User: The target is a SnoaL-like domain-containing protein from Actinoplanes.

Target sequence: MDVVDFWVRSWTSDDLAAARRVLSPHVEVEWNLDAPVDDEELLQVLHRIAVFADHVALTARTDALDGAALIYDLTAPFGSARLAEFLAVEDEKIVEIRHVYDVTAIDRYFPGLYAN

Starting minibinder: SKYEGMTKEELDAEIEHYFDKLIEVNQEIASLKKSGDPELKEELKEAKEEREYVLEELEELFIERKKL

Backbone model:
């Protein structure tokens, strides 16, 4: 199981201890055009996705030399949202995570998820 | 959980209630950040703590809702 696949399976099943094991201690995290955040804030966001969503579906994965781009469809009781996740990997650790999401859908169906 | 035993309709009503509270506290936080007033730093901290409380309540509600 490669690092990306392990990451996806771990956080989407709300196994944050497992997910943390493949994060660099200095992982750089950001979403949309917001200021960077730390890994604790990222893991809190992922936990809330796993709790609020009825289903998280990985609908696309495109590999690059040292990373991947992933598309997830998040289905919640009141509506759905799409999340793009971009990963950079070095030495079997994720060193960069970027999320791009539809603000209108997230604010409506997953309020407070990416709040700063 | 204090939400154990609620019907789906009761849980959805509580979820809607906490969504409304979340909107209000996020508007307060945005206003406090926009002012940039360092004398309001404690108020901003308290508003962010209230937001975390609301999010924790929502987590419990969604967990109970998933059981139904």
């Amino acid at each position: 199981m490669d690092v990306v696949d392990f990451w996806v399976r771990s956080w989407t099943s709300d196994d944050l201890a497992a997910a943390r094991r493949v994060l660099s201690p200095h992982v750089e995290v950001e979403w949309n055009l917001d200021a960077p955040v730390d890994d604790e804030e990222l893991l809190q966001v992922l936990h809330r996705i796993a709790v609020f969503a009825d289903h998280v579906a990985l609908t696309a994965r495109t590999d690059a030399l040292d990373g991947a781009a992933l598309i997830y469809d998040l289905t919640a009781p009141f509506g759905s949202a799409r999340l793009a996740e971009f990963l950079a990997v070095e030495d079997e650790k994720i060193v960069e995570i970027r999320h791009v999401y539809d603000v209108t859908a997230i604010d409506r169906y997953f309020p407070g998820l990416y709040a700063n | 959980s204090k939400y154990e035993g609620m019907t789906k309709e009761e849980l959805d009503a509580e979820i809607e209630h906490y969504f409304d509270k979340l909107i209000e506290v996020n508007q307060e936080i945005a206003s406090l950040k926009k002012s940039g007033d360092p004398e309001l730093k404690e108020e901003l901290k308290e508003a962010k703590e209230e937001r975390e409380y609301v999010l924790e309540e929502l987590e419990e509600l969604f967990i109970e809702r998933k059981k139904l």

All structures and outcomes here are computed predictions, not measurements. What does Leu22→Tyr + Phe62→Val do to the binder?

Reply: The mutant is predicted to bind more weakly, so the start remains the best design so far. Binder Leu22, in the first helix, rests on target Pro111, while Phe62, in the second, lies against the target's Val51, Phe52, Pro77 and Phe78. The mutant cannot be placed reliably. Valine may be too small or tyrosine too bulky, but their effects cannot be separated.

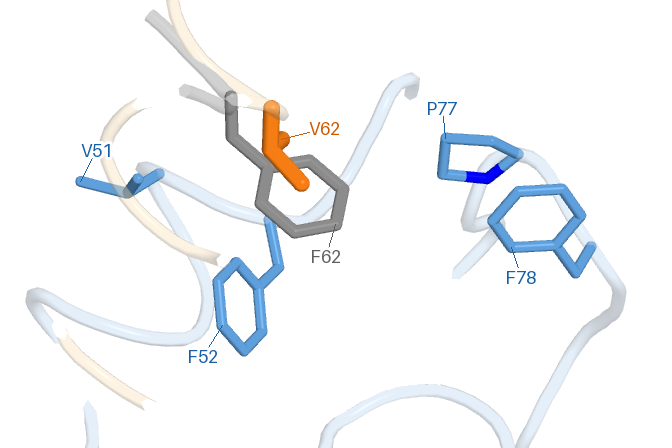
Phe62→Val beside target Val51, Phe52, Pro77 and Phe78, with the old side chain gray, the new one orange and target residues blue. The close-ups each come from a single predicted structure, whose polar contacts are dashed; only those that persist from model to model count as bonds in the text.

User: What about Asn26→Gln?

Reply: It outperforms the start in silico and becomes the best design so far. In the first helix, Asn26 only grazes target Gly112, and the longer glutamine also brushes Ala115. Meanwhile binder Lys33 loses a hydrogen bond to target Asn116, and binder Phe62 leaves target Phe78. Extra reach may help, though these contacts hardly explain the gain.

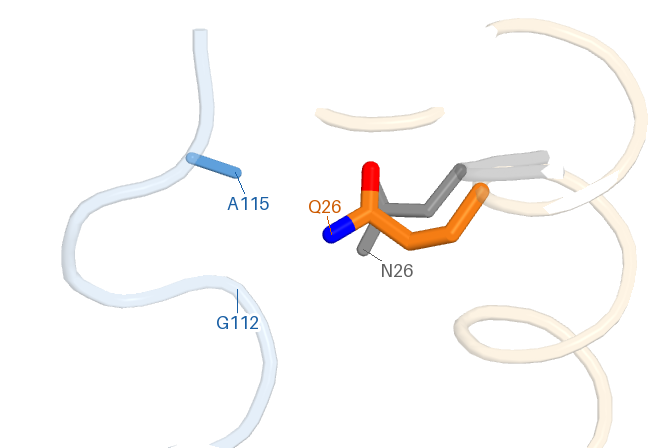
Asn26→Gln with target Gly112 and Ala115.

User: And Lys66→Arg?

Reply: The modelled interaction gets much weaker, and the substitution is dropped. Near the end of the binder's second helix, Lys66 hydrogen-bonds to the backbone of target Ala50, Val51 and Ala53, where a helix ends. Arginine leaves the binding position uncertain. Lysine's compact ammonium group probably fits among those carbonyl oxygens better than a broad, flat guanidinium.

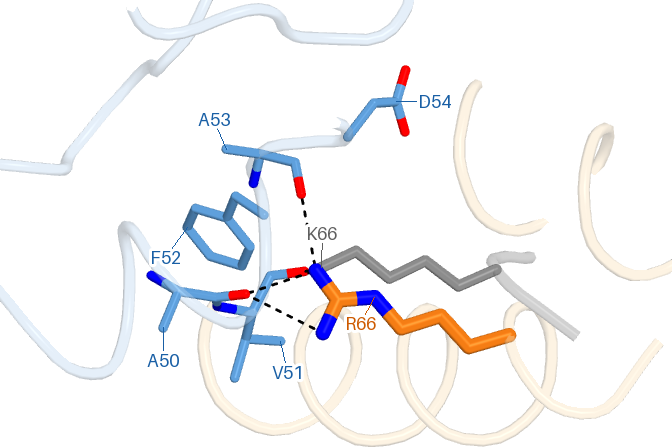
Lys66→Arg beside target residues Ala50 through Asp54.

User: How does Glu52→Asp fare?

Reply: It underperforms in silico and is not kept. Glu52, in the binder's second helix, forms a salt bridge with target Arg48. The mutant has no dependable placement, but aspartate has the same charge on a shorter side chain, so reach is the likely problem.

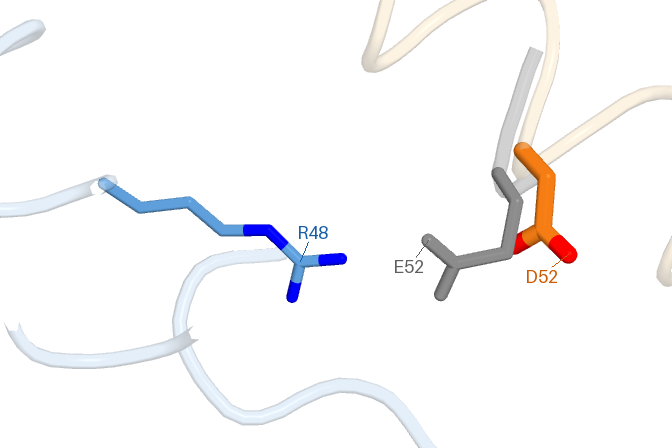
Glu52→Asp with target Arg48.

User: What happens with Lys66→Met?

Reply: Predicted binding is far weaker, so lysine stays. Methionine is similarly slender but cannot donate hydrogen bonds to the backbone of target Ala50, Val51 and Ala53, and no clear arrangement emerges. Taken with the arginine result, this suggests the site needs both lysine's shape and its charged tip.

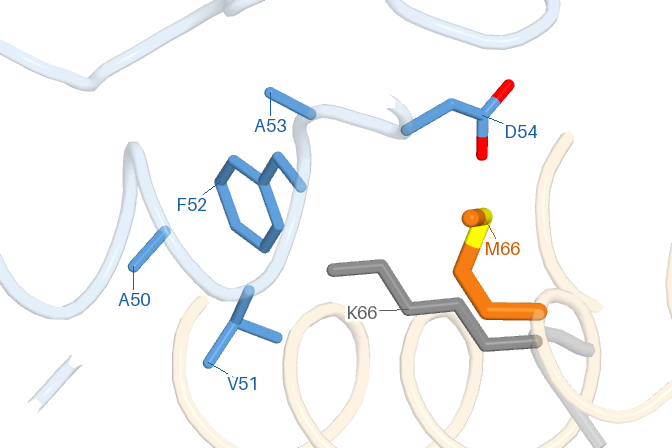
Lys66→Met, laid onto the earlier design's pose, beside target residues Ala50 through Asp54.

User: And Phe62→Gly?

Reply: This mutant falls far below the best design so far in silico. Binder Phe62 currently covers target Phe52 and Pro77, and without it the complex is poorly defined. Glycine removes that hydrophobic cover and tends to destabilize helices, and either could contribute.

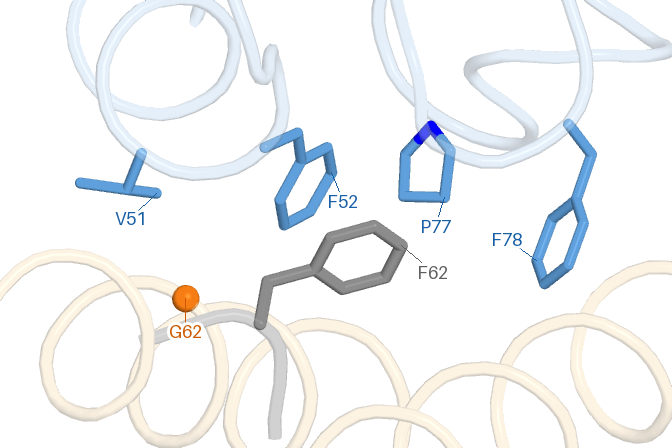
Phe62→Gly with target Val51, Phe52, Pro77 and Phe78.

User: What does Ile63→Ala do?

Reply: It weakens the modelled interaction and is discarded. Ile63, in the binder's second helix, sits against target Val51, while the mutant's position is unresolved. Alanine suits a helix well, so the loss of nonpolar contact is the likelier cause.

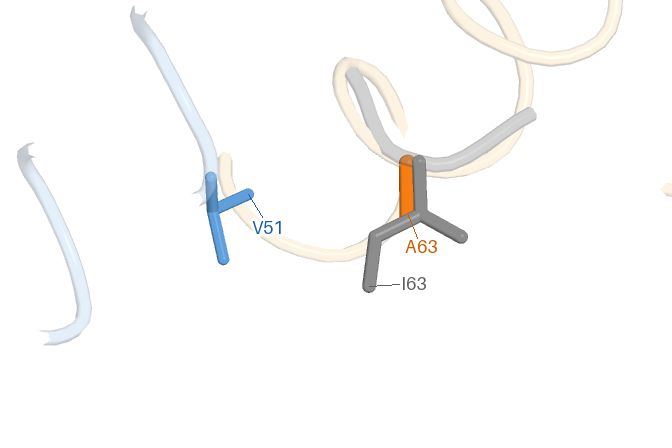
Ile63→Ala with target Val51.

User: What about Ile23→Phe + Glu56→Asn?

Reply: The pair is predicted to bind more tightly, and both join Gln26 in the best design so far. In the first helix, Ile23 has no consistent target contact, whereas phenylalanine reaches target Pro111, and aromatic rings pair well with proline. In the second, Glu56 only skims target Arg48, while asparagine hydrogen-bonds to it. The gain comes even though binder Ile15 and Phe19 leave target Phe78, and binder Phe62 leaves target Pro77. Neither substitution can be credited alone.

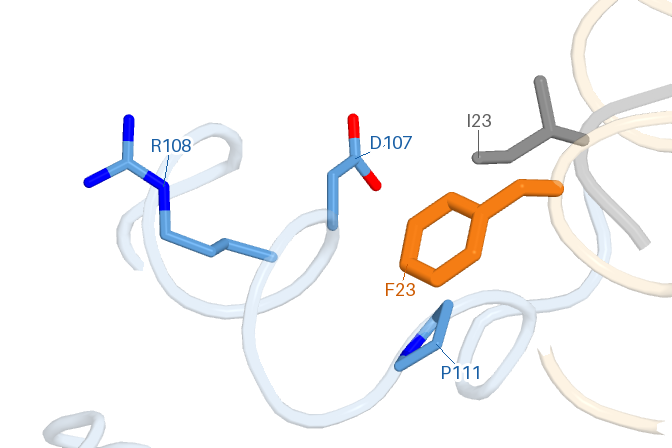
Ile23→Phe with target Asp107, Arg108 and Pro111.

User: How about Leu55→Ile?

Reply: The modelled interaction gets weaker, so leucine remains. From the middle of the binder's second helix, Leu55 touches target Arg48, Phe52 and Gly112, and isoleucine misses Phe52. Binder Phe23 also leaves target Pro111, and hydrogen bonds from binder Asn56 to target Arg48 and binder Glu59 to target His47 disappear. New contacts with target Phe78 and Pro111 do not compensate. Branching closer to the backbone may shift how the helix sits.

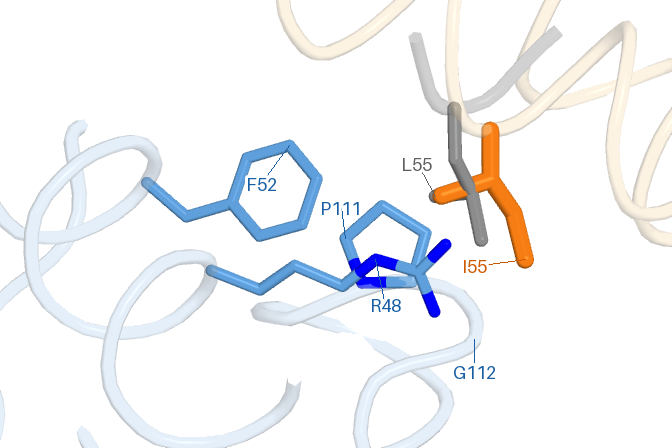
Leu55→Ile with target Arg48, Phe52, Pro111 and Gly112.

User: What does Lys66→Arg do now that the binder has Phe23 and Asn56?

Reply: Again it is predicted to bind much more weakly and is dropped. Lysine still bonds to the backbone of target Ala50, Val51 and Ala53, and arginine again yields no trustworthy complex. Positive charge alone seems insufficient in either background.

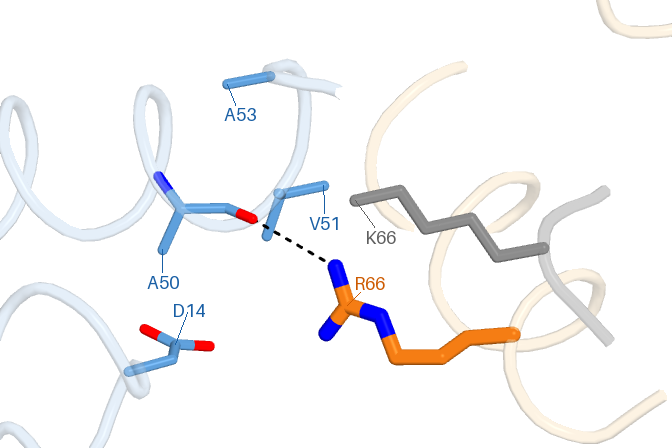
Lys66→Arg with target Asp14, Ala50, Val51 and Ala53.

User: And Arg51→Glu?

Reply: It underperforms by a wide margin in silico, so arginine stays. Arg51, in the binder's second helix, leans on target Ala115, and the mutant's placement is uncertain. Glutamate is shorter and adds negative charge to an already acidic helix, but so modest a contact does not fully explain the loss.

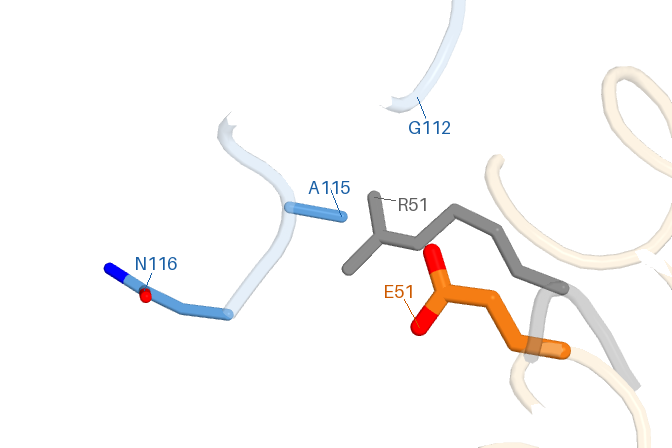
Arg51→Glu with target Gly112, Ala115 and Asn116.

User: What if position 26 reverts, with Gln26→Asn?

Reply: Predicted binding weakens, and glutamine is retained. Both residues only brush target Pro111 and Gly112, but with asparagine, binder Phe19 and Phe23 lose contact with Pro111. This agrees with the earlier preference for glutamine and suggests it may help indirectly, by seating the first helix.

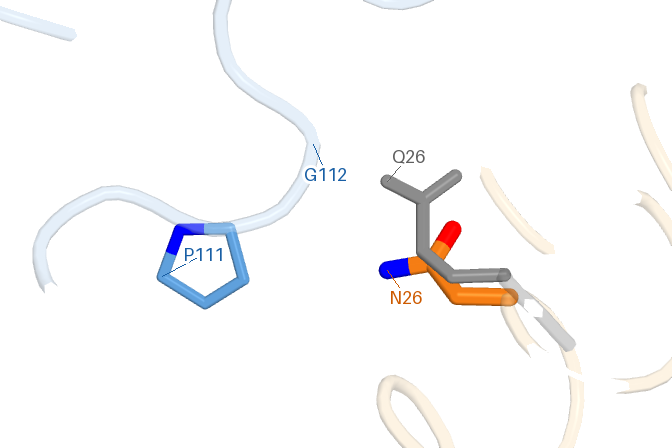
Gln26→Asn with target Pro111 and Gly112.

User: How does Gln26→Thr + Lys33→Met turn out?

Reply: The modelled interaction becomes far weaker, and neither is kept. Binder Gln26 lies lightly against target Pro111 and Gly112, while Lys33, late in the first helix, hydrogen-bonds to the backbone of target Asn116. The mutant has no reliable placement. Threonine shortens the reach and methionine removes the donor, so either might be responsible.

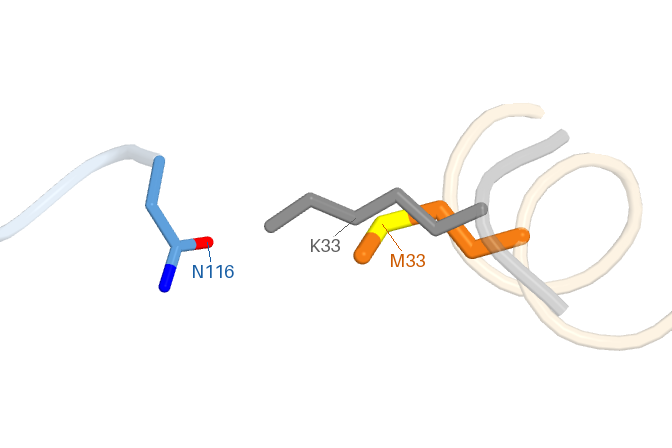
Lys33→Met with target Asn116.

User: What about Glu52→Lys?

Reply: It is predicted to bind far more weakly and is set aside. The salt bridge to target Arg48 vanishes, and the lysine, probably repelled, finds no lasting partner. Binder Asn56 and Glu59 also lose contacts with Arg48, and Phe23 leaves target Pro111. The binder's far end gains contacts with target Pro77 and Val51, which do not offset this.

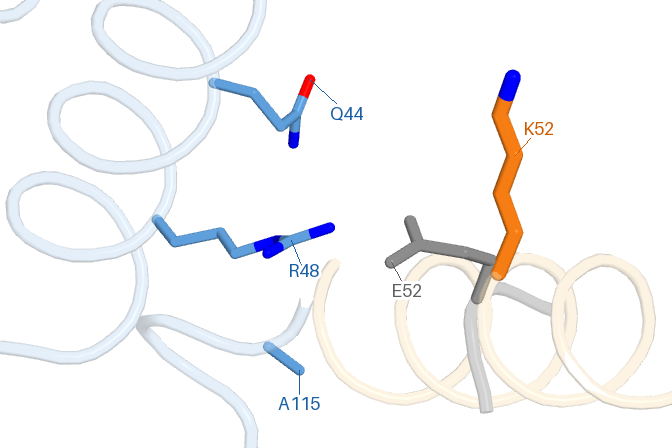
Glu52→Lys with target Gln44, Arg48 and Ala115.

User: And Lys33→Glu?

Reply: The mutant does much worse in silico, so lysine stays. Binder Lys33 hydrogen-bonds to the backbone of Asn116, the last residue of the target sequence, and with glutamate the complex is ill defined. A carboxylate cannot donate that bond and may be repelled by the oxygens there.

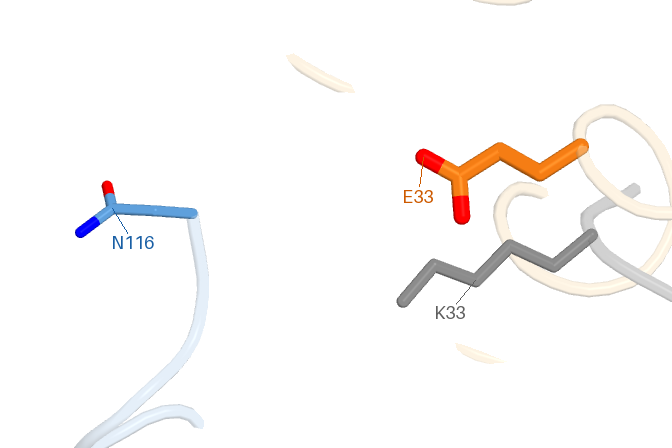
Lys33→Glu with target Asn116.

User: What does Glu52→Gln do?

Reply: Predicted binding drops sharply, and glutamate remains. Glutamine has similar length but no charge, and it merely grazes target Gln44 and Arg48. Binder Leu55 and Asn56 lose Arg48 and Phe23 loses target Pro111, although contacts with target Pro77 and Phe78 return. Together, the substitutions here suggest that both negative charge and length matter.

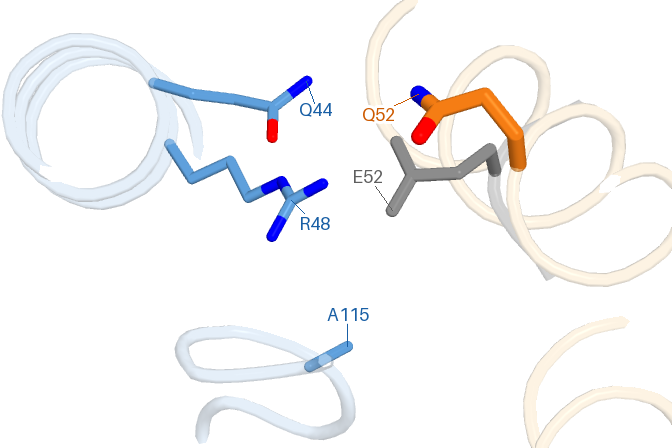
Glu52→Gln with target Gln44, Arg48 and Ala115.

User: How about Phe19→Arg?

Reply: It is predicted to bind much more tightly and becomes the best design so far. Phe19, in the binder's first helix, rests on target Pro111. Arginine instead lies against target Phe78 and hydrogen-bonds to the backbone of target Arg108. Its long side chain plausibly offers both a surface for the aromatic ring and a donor for a carbonyl, while binder Leu22 and Phe23 still cover Pro111.

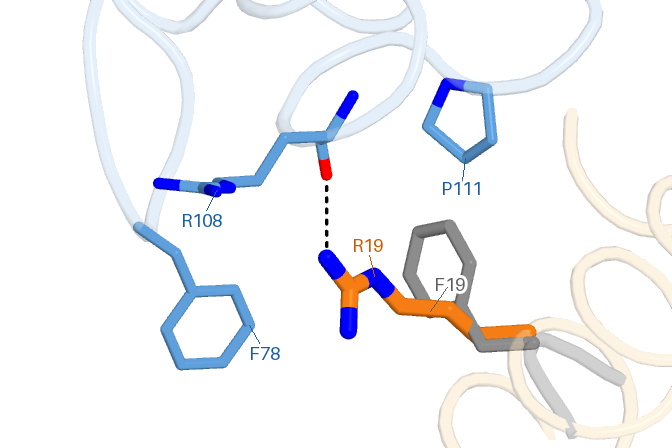
Phe19→Arg with target Phe78, Arg108 and Pro111.

User: And Leu22→Phe + Gln26→Met?

Reply: The modelled interaction weakens greatly, so both are dropped. Binder Leu22 contacts target Pro111, and Gln26 skims target Asp107, Pro111 and Gly112. The mutant cannot be positioned with confidence. A ring at 22 may crowd the site, as tyrosine might have, but neither appears alone, and losing the amide at 26 could also matter.

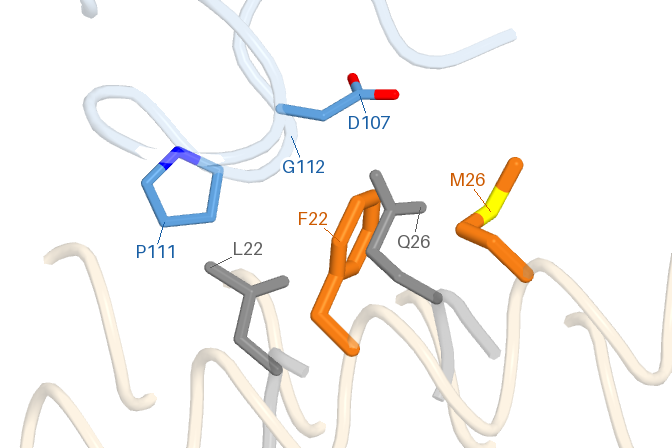
Leu22→Phe + Gln26→Met with target Asp107, Pro111 and Gly112.

User: What about Phe23→Ala + Ile63→Ala?

Reply: This mutant underperforms heavily in silico and is not kept. Neither alanine holds a contact, so Phe23's with target Pro111 and Ile63's with target Val51 are both lost. Binder Leu55 also leaves target Phe52, though Phe62 regains target Pro77. Ile63→Ala alone costs less in an earlier design, which hints that Phe23 contributes without proving it.

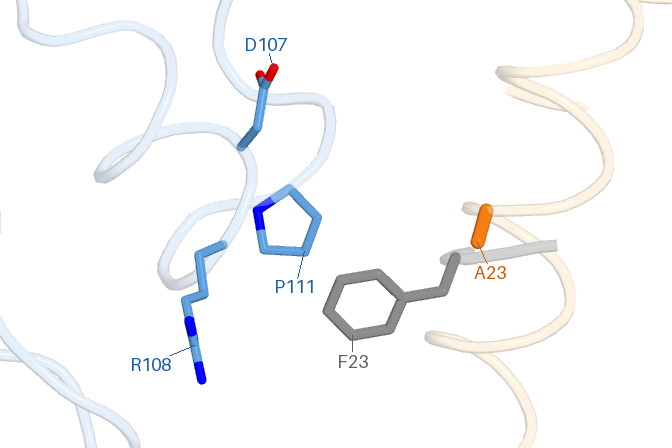
Phe23→Ala with target Asp107, Arg108 and Pro111.

User: Which design is best overall?

Reply: The one carrying Phe19→Arg + Ile23→Phe + Asn26→Gln + Glu56→Asn. It is predicted to bind much more tightly than the start, with a confidently modelled interface.

Final sequence: SKYEGMTKEELDAEIEHYRDKLFEVQQEIASLKKSGDPELKEELKEAKEEREYVLNELEELFIERKKL

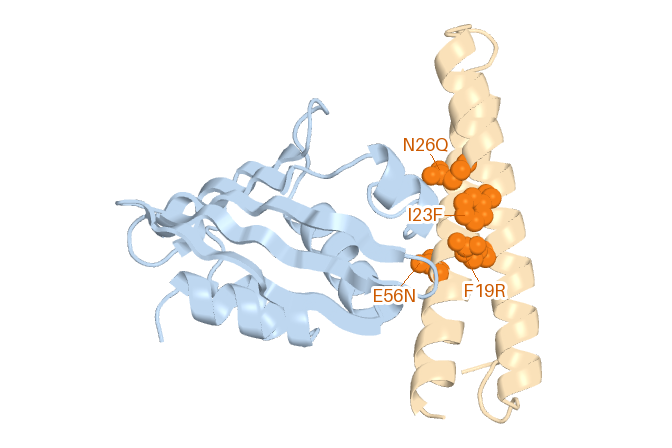
The whole final complex, with the target pale blue, the binder pale orange and side chains that differ from the start as orange spheres.

User: What does this target want from a binder?

Reply: The predictions favor polar partners around target Arg48: salt bridges from binder Glu52 and Glu59, and a hydrogen bond from Asn56. Glu59 also bonds to target His47, though it is never varied. Binder Leu55, Leu58, Phe62 and Ile63 provide nonpolar cover for target Val51 and Phe52, and Lys66 meets the backbone where that target helix ends.

On the binder's first helix, they favor Arg19 reaching target Phe78 and the Arg108 backbone, Leu22 and Phe23 against target Pro111, and glutamine over asparagine at 26. Binder Arg51, beside target Ala115, is worth keeping, as is Lys33, although its bond to target Asn116 is not a steady feature of the final model.

They disfavor shortening, neutralizing or reversing the charge of binder Glu52, replacing Lys66 with arginine or methionine, putting glutamate at 33 or 51, using isoleucine at 55, and shrinking 62 or 63. Aromatic rings at 22 also look risky, though that evidence comes only from paired substitutions.